Designing a nanobody against DinB

The surface this nanobody covers on its target, the damage-inducible protein DinB from Pseudomonadota, is mostly helical, with leucine and alanine side chains set among polar and charged ones. All structures here are computed, and the binding outcomes are judged from them rather than measured.

Target sequence: MLLSQFQYKQWSDQRMLNAIQQIDQGKFAEQYAFICQQLNHMLIIEDLFRARLKQQKQPHPKTNSEIVPDFKQLALRLTHSDEDYLDYVQQIQCQQLEQFIDFTFTDQQKGSMQIQEILFHIINHGSYHRGSIARALDQAGVTHPADSYTMFLHVTQHQRREGLAG

Starting nanobody: QVQLQESGGGLVQPGGSLRLSCAASGFTFNSNIMSWVRQAPGEGREWVSFISSGGTFTYYADSVKGRFTIARDNVKNTLYLLMDSLKSDDTAVYYCAKYERTPYYGFTEYWGQGTQVTVSS

A model of the two together, with the target as the first chain:
């Protein structure tokens, strides 16, 4: 289940990144800047929780940054982050999913979450911000891609329907 | 050991075409983002393009967009750069590069030896 969910996230993120490349940045500079800010925020959250899952140093002081990297850097980072989370979920054992991770939020409040809750948060958070990006894409005259788990299964798992002849 | 071997460079006239190849070994090719980088004489290295591990997302520098196509064959562990409408400004050594994420959200790049592309009338 988790592997399929992160395969979905990767599939959807890549479709979104391809759509963003179609924006006329000169004409729709405000929409483009908003999209890059949303991508940057998504990536900071993914970096923060990946470090917590791996017991590594906090990689960012805040959940946003004053300087937003350019789209090339954001696309490279998101592509890499999706691959990192896929590797993580492929190697984690089922009995580890309920283990709690204790951490400190960037505002210094204490947090405690199960590994499976963190992983769901990454999926859910990604979908939330892709929704905001999809609206900005529409405002920029670029049709946003379909972004549902049911569409992902429909286009990638044809074999599940082959037994429903008739 | 990561090994990247570029080939397919050469001398071509303006407006011509070339296909660069990069044979990869020593790592799981289909799990890695790959890129092309070039270095013109007396210049720093310029990023050209990258492609996601599955090949479904590509990104190009403005200087080559519409003229160059990055592709990969994950069965043959080979990265390609198809170059059309070549200009004298494209004269450079072209490197295949593999990105590896560092613990602090940076990247370490592994590079091949490069292949020379010369565009001259």
């Amino acid at each position: 289940m988790l592997l399929s969910q992160f395969q979905y996230k990767q599939w959807s993120d890549q479709r979104m990144l391809n759509a963003i490349q179609q924006i006329d940045q000169g004409k729709f500079a405000e929409q483009y800047a908003f999209i890059c800010q949303q991508l940057n925020h998504m990536l900071i959250i993914e970096d923060l929780f990946r470090a917590r899952l791996k017991q590594q140093k906090q990689p960012h002081p805040k959940t946003n940054s004053e300087i937003v990297p350019d789209f090339k850097q954001l696309a490279l980072r998101l592509t890499h982050s999706d691959e990192d989370y896929l590797d993580y979920v492929q190697q984690i054992q089922c009995q580890q999913l309920e283990q709690f991770i204790d951490f400190t939020f960037t505002d210094q409040q204490k947090g405690s979450m199960q590994i499976q809750e963190i992983l769901f948060h990454i999926i859910n958070h990604g979908s939330y911000h892709r929704g905001s990006i999809a609206r900005a894409l529409d405002q920029a005259g670029v049709t946003h891609p379909a972004d549902s788990y049911t569409m992902f299964l429909h286009v990638t798992q044809h074999q599940r329907r082959e037994g429903l002849a008739g | 050991q990561v090994q990247l071997q570029e080939s397919g460079g050469g001398l071509v006239q303006p407006g011509g075409s070339l296909r660069l190849s990069c044979a990869a070994s020593g790592f799981t090719f289909n799990s890695n983002i790959m890129s092309w980088v070039r270095q013109a004489p007396g210049e720093g290295r310029e990023w050209v393009s990258f492609i996601s591990s599955g090949g479904t997302f590509t990104y190009y520098a403005d200087s080559v967009k519409g003229r160059f196509t990055i592709a990969r064959d994950n069965v043959k562990n080979t990265l390609y750069l198809l170059m059309d409408s070549l200009k004298s400004d494209d004269t450079a050594v072209y490197y295949c590069a593999k990105y590896e994420r560092t613990p602090y959200y940076g990247f370490t790049e592994y590079w091949g030896q490069g292949t020379q592309v010369t565009v001259s009338s």

Residues are numbered sequentially along each chain, not by an antibody scheme. Every replacement is made in the binder, on the running best.

1. I33, in CDR1, rests against the target's L76, T79 and H80. Is the I33H variant an improvement over the starting design? Prediction: No, it is a large step backward. The variant cannot be placed reliably on the target, so its contacts are unknown. A polar imidazole ring is probably a poor substitute for branched hydrocarbon beside L76.

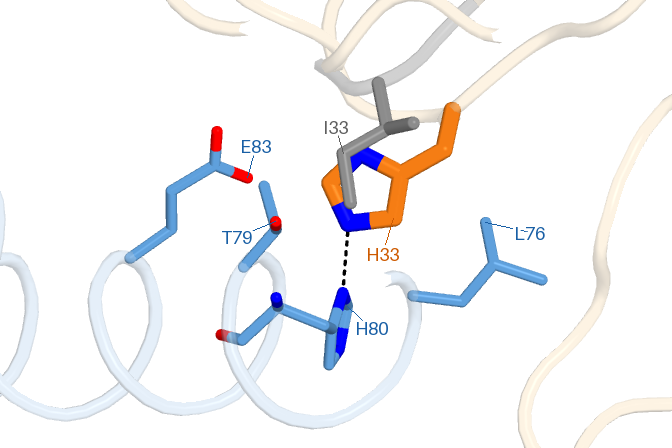
I33H beside the target's L76, T79, H80 and E83, with the old side chain gray, the new one orange and target residues blue. In every panel, a dashed line is a polar contact in that particular model; only those that persist from model to model count as bonds in the text.

2. F50, in CDR2, covers the target's A75 and L76. What impact does F50L have on binding strength? Prediction: Modelled binding strength decreases. No dependable binding arrangement emerges. Leucine is still hydrophobic, so the loss suggests that this stretch of helix needs the size or flat face of the ring.

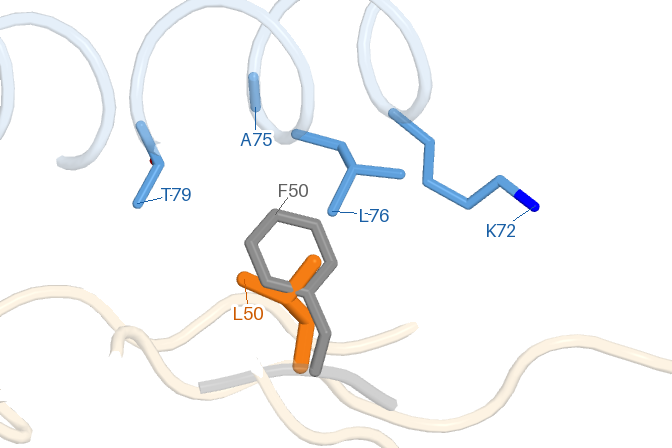
F50L with the target's K72, A75, L76 and T79.

3. T56, in CDR2, hydrogen-bonds to the target's Q14. What is the expected outcome of T56N? Prediction: Probably unchanged binding. Asparagine only grazes the target's Q14 and N18, so the original hydrogen bond seems to contribute little. T56 stays.

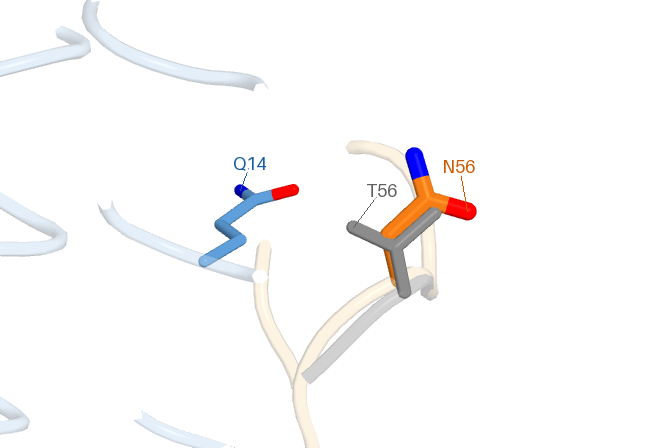
T56N next to the target's Q14.

4. F57, in CDR2, lies against the target's Q14, L17, N18 and A75. Is F57H worth making? Prediction: Probably not; binding is predicted to fall steeply. The nanobody's position becomes uncertain. Histidine keeps a ring, but a smaller and more polar one that presumably covers L17 and A75 less well.

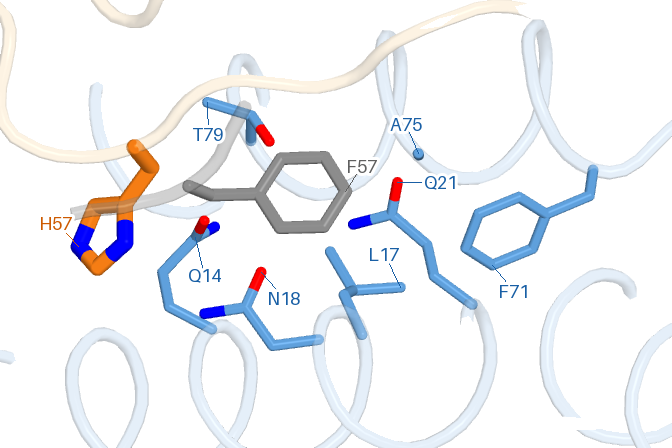
F57H among target residues including Q14, L17, N18 and A75.

5. Would F57M, replacing that same ring against the target's Q14, L17, N18 and A75, disrupt binding? Prediction: Yes, computed binding is severely disrupted. Again there is no trustworthy complex to inspect. Methionine is nonpolar but flexible, which suggests that the site depends on phenylalanine's shape as well as its hydrophobicity.

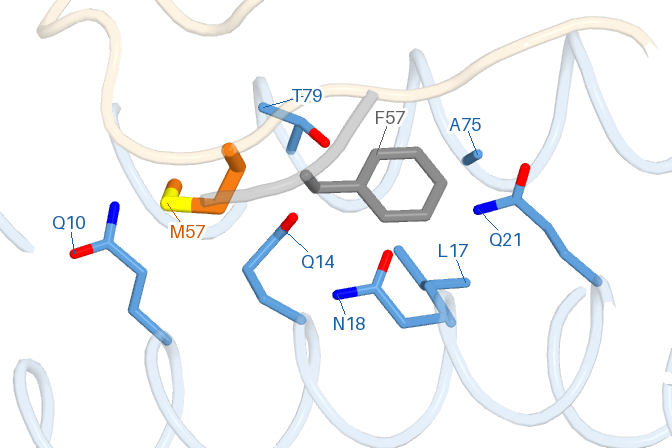
F57M with nearby target residues, including Q14, L17, N18 and A75.

6. I33D puts an acid in place of the CDR1 isoleucine that touches the target's L76, T79 and H80. Is it an improvement over the running best? Prediction: No, it is a step backward. Where this variant sits is unresolved. A likely cost is stripping water from a carboxylate while giving up nonpolar contact with L76.

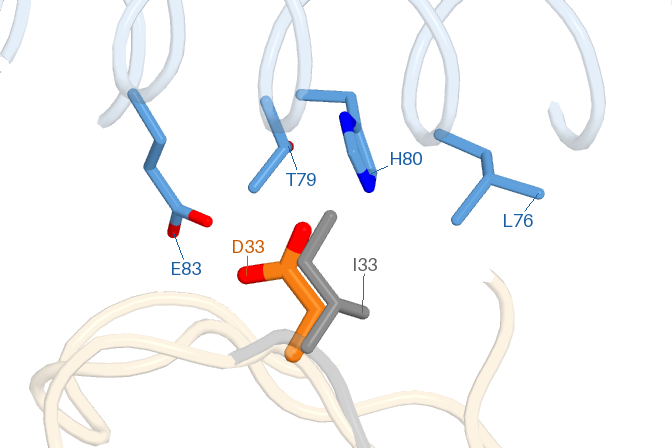
I33D laid onto the earlier design's pose, near the target's L76, T79, H80 and E83.

7. Y104, in CDR3, only brushes the target's K57. How does Y104D affect binding strength? Prediction: Modelled binding strength increases, and the variant becomes the running best. Aspartate sits against P59 in a target loop. Trading a bulky, little-used ring for a small acid may suit this edge near K57, although no salt bridge appears and the contacts do not fully explain the gain.

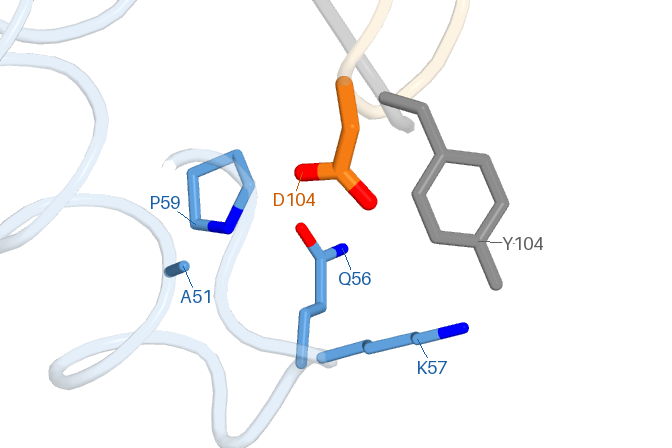
Y104D with the target's A51, Q56, K57 and P59.

8. F107, in CDR3, leans on the target's L76, R77 and H80. What binding outcome is expected from F107Q? Prediction: Probably improved binding, so the replacement is carried forward with Y104D. Glutamine makes no consistent target contact in this variant, which leaves the gain unexplained. One possibility is that removing the ring lets CDR3 settle more comfortably.

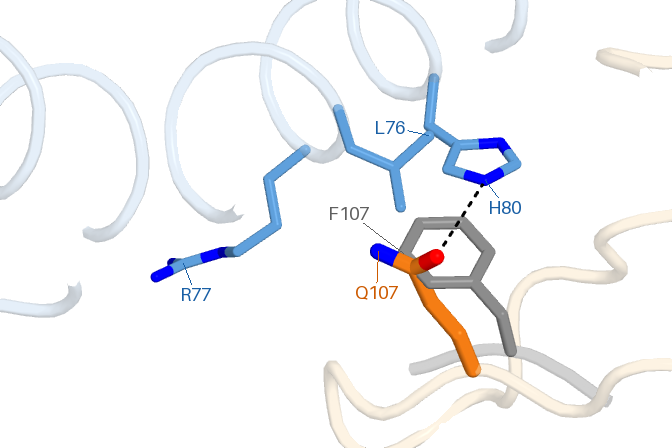
F107Q beside the target's L76, R77 and H80.

9. G54, in CDR2, makes only glancing contact with the target's E83. Is G54I worth it? Prediction: Not for binding; no change is expected, and G54 stays. Isoleucine reaches the target's Q10 and Q14. The binder's S52 and T56 gain hydrogen bonds to target residues Q14 and N18, but the backbone hydrogen bond between its S53 and the target's E83 is lost, along with some packing. These shifts plausibly cancel.

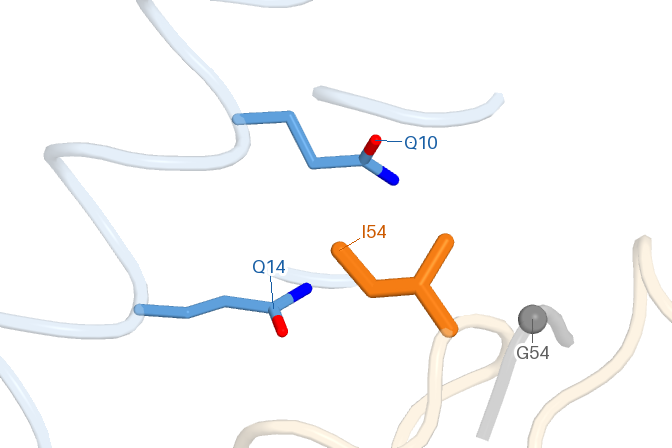
G54I with the target's Q10 and Q14.

10. Y59, in CDR2, spans the target's Q21, F71 and K72. Would Y59Q disrupt binding? Prediction: Yes, predicted binding is badly disrupted. Glutamine holds on to K72 alone. The binder's F57 picks up Q21, while its F50 loses the target's T79. A slim polar side chain apparently cannot cover the patch as an aromatic ring does.

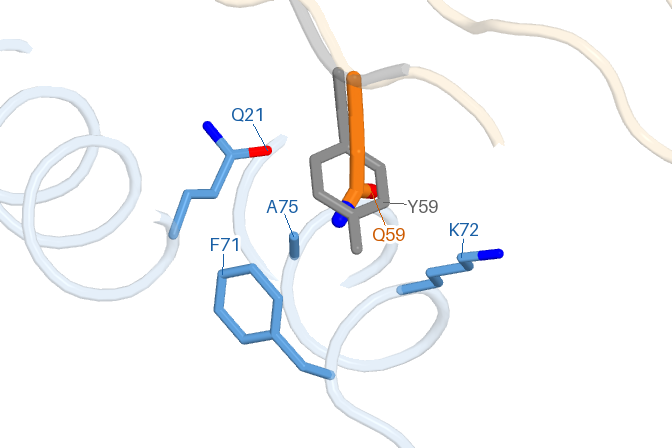
Y59Q near the target's Q21, F71, K72 and A75.

11. R101, in CDR3, lies against the target's H80 and forms a salt bridge with its D84. Is R101Q an improvement over the running best? Prediction: Yes, a large improvement, and it is kept. Glutamine retains H80 and hydrogen-bonds to the target's R50. The binder's Y105 also gains packing against target residues D47 and A51, plus a hydrogen bond to the A51 backbone. In the starting design, arginine sits near the target's positive R50 and R77, so a neutral amide may relieve repulsion while making room for Y105.

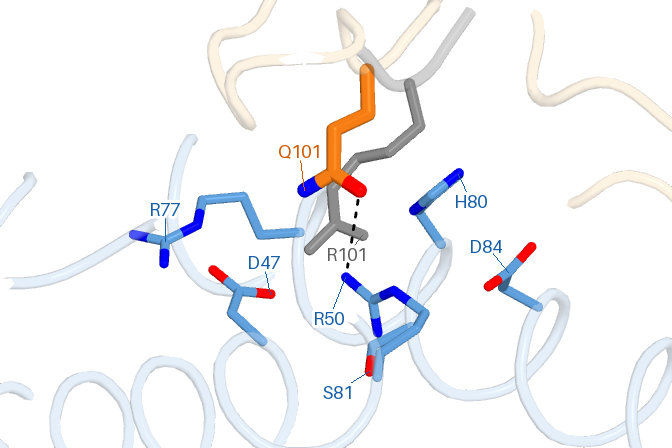
R101Q among the target's D47, R50, R77, H80, S81 and D84.

12. Q101 now hydrogen-bonds to the target's R50 and touches its H80. What does Q101N do to binding strength? Prediction: Computed binding strength decreases sharply, so Q101 stays. Asparagine keeps H80 but loses R50, and the binder's Y105 loses its hold on the target's A51 and Q56. With one methylene fewer, the amide probably falls short of R50, unsettling the neighboring part of the loop.

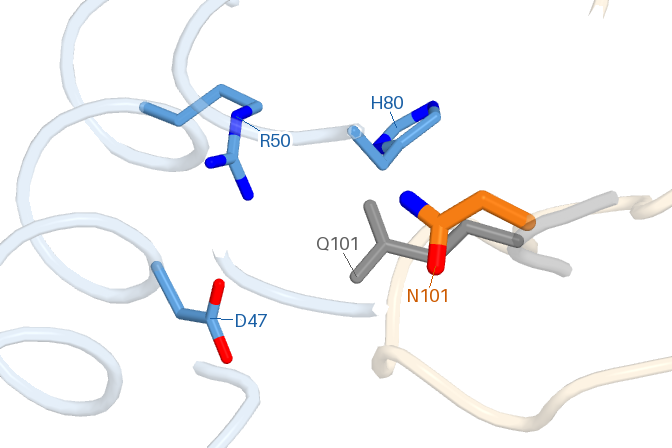
Q101N with the target's D47, R50 and H80.

13. In the running best, F57 of CDR2 contacts the target's Q14, L17 and N18. What is the expected outcome of F57Y? Prediction: Probably much diminished binding. Tyrosine lies against the target's Q10 and Q14 instead. The binder's Y59 leaves target residues F71 and K72 for Q14 and L17, and its T56 loses the bond to Q14. The added hydroxyl seems not to fit, pushing CDR2 out of register.

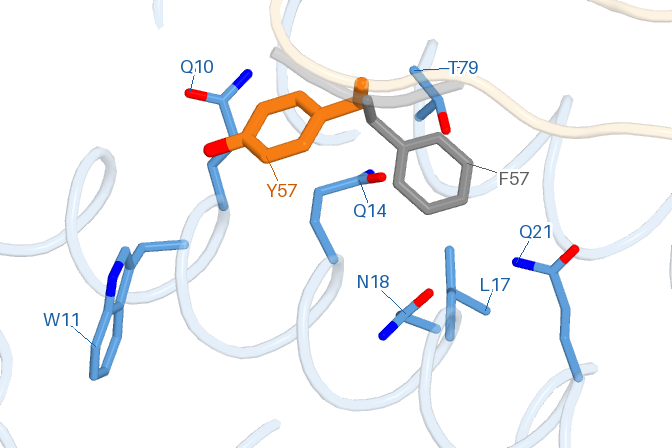
F57Y with target residues including Q10, Q14, L17 and N18.

14. Y59W enlarges the CDR2 ring that meets the target's Q21, F71 and K72. Is it worth making? Prediction: Not for binding, which is expected to stay about the same, so Y59 remains. Tryptophan keeps F71 and K72 but not Q21, with some packing traded elsewhere. Set beside Y59Q, this suggests that aromatic contact with F71 matters more than contact with Q21.

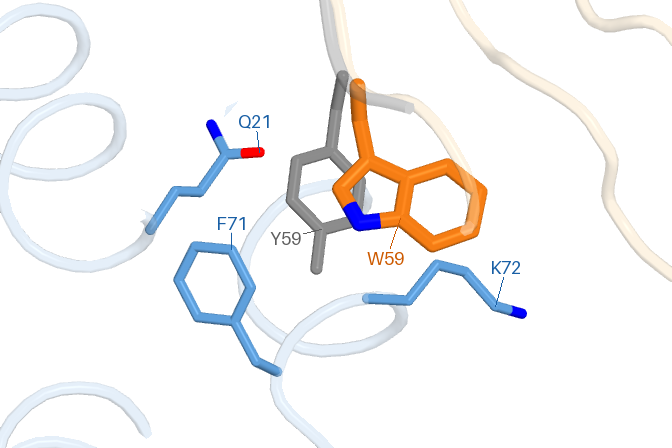
Y59W beside the target's Q21, F71 and K72.

15. Would I33K, placing a positive charge where CDR1's isoleucine meets the target's L76, T79 and H80, disrupt binding? Prediction: Yes, modelled binding suffers greatly, and I33 stays. The variant finds no convincing seat on the target. Since histidine, aspartate and lysine all lose ground, the position most likely needs a compact nonpolar side chain.

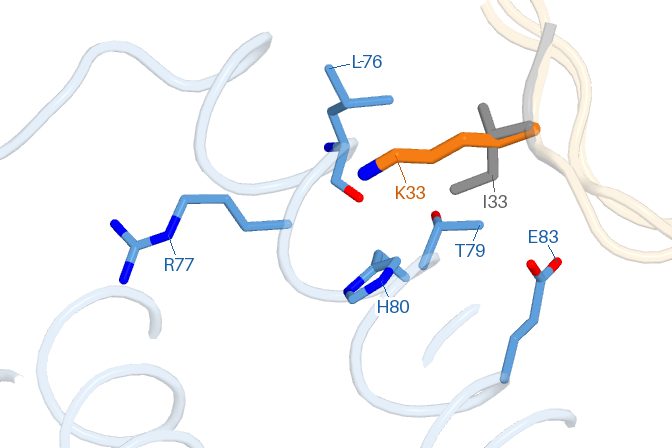
I33K laid onto the earlier design's pose, near the target's L76, R77, T79, H80 and E83.

The best design overall carries R101Q, Y104D and F107Q, all in CDR3. It is predicted to bind far better than the starting nanobody, and its interface is modelled with confidence.

Final nanobody: QVQLQESGGGLVQPGGSLRLSCAASGFTFNSNIMSWVRQAPGEGREWVSFISSGGTFTYYADSVKGRFTIARDNVKNTLYLLMDSLKSDDTAVYYCAKYEQTPDYGQTEYWGQGTQVTVSS

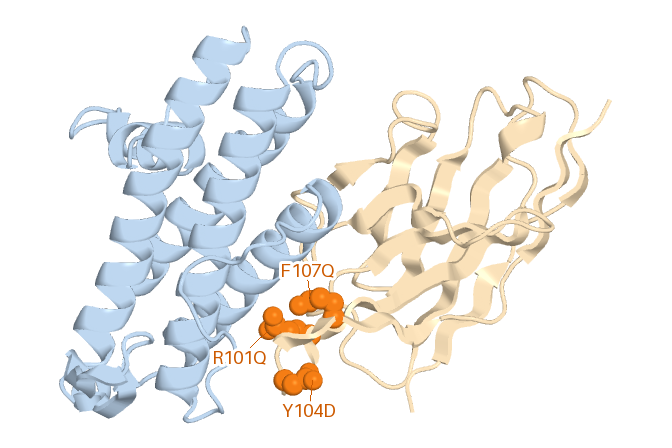
The whole final complex, with the target pale blue, the binder pale orange and the side chains changed by R101Q, Y104D and F107Q as orange spheres.

What does this target want from a binder? The predictions favor a nonpolar and aromatic core over its helices: binder I33 against target L76, T79 and H80, binder F50 over target A75 and L76, and binder F57 against target Q14, L17 and N18. Binder position 59 needs a broad ring against the target's F71 and K72, with tyrosine and tryptophan serving about equally. Positions 54 and 56 tolerate the replacements tried.

In CDR3, the predictions favor glutamine at 101, neutral and long enough to reach the target's R50, with the binder's Y105 lying against target D47, A51, Q56 and P59. Aspartate at binder position 104 and glutamine at 107, which rests on the target's R77 in the final complex, are preferred to the original rings, for less certain reasons.

The changes to avoid, on these predictions, are polar or charged residues at 33, leucine at 50, glutamine at 59, a shorter amide at 101, and even close substitutes for phenylalanine at 57.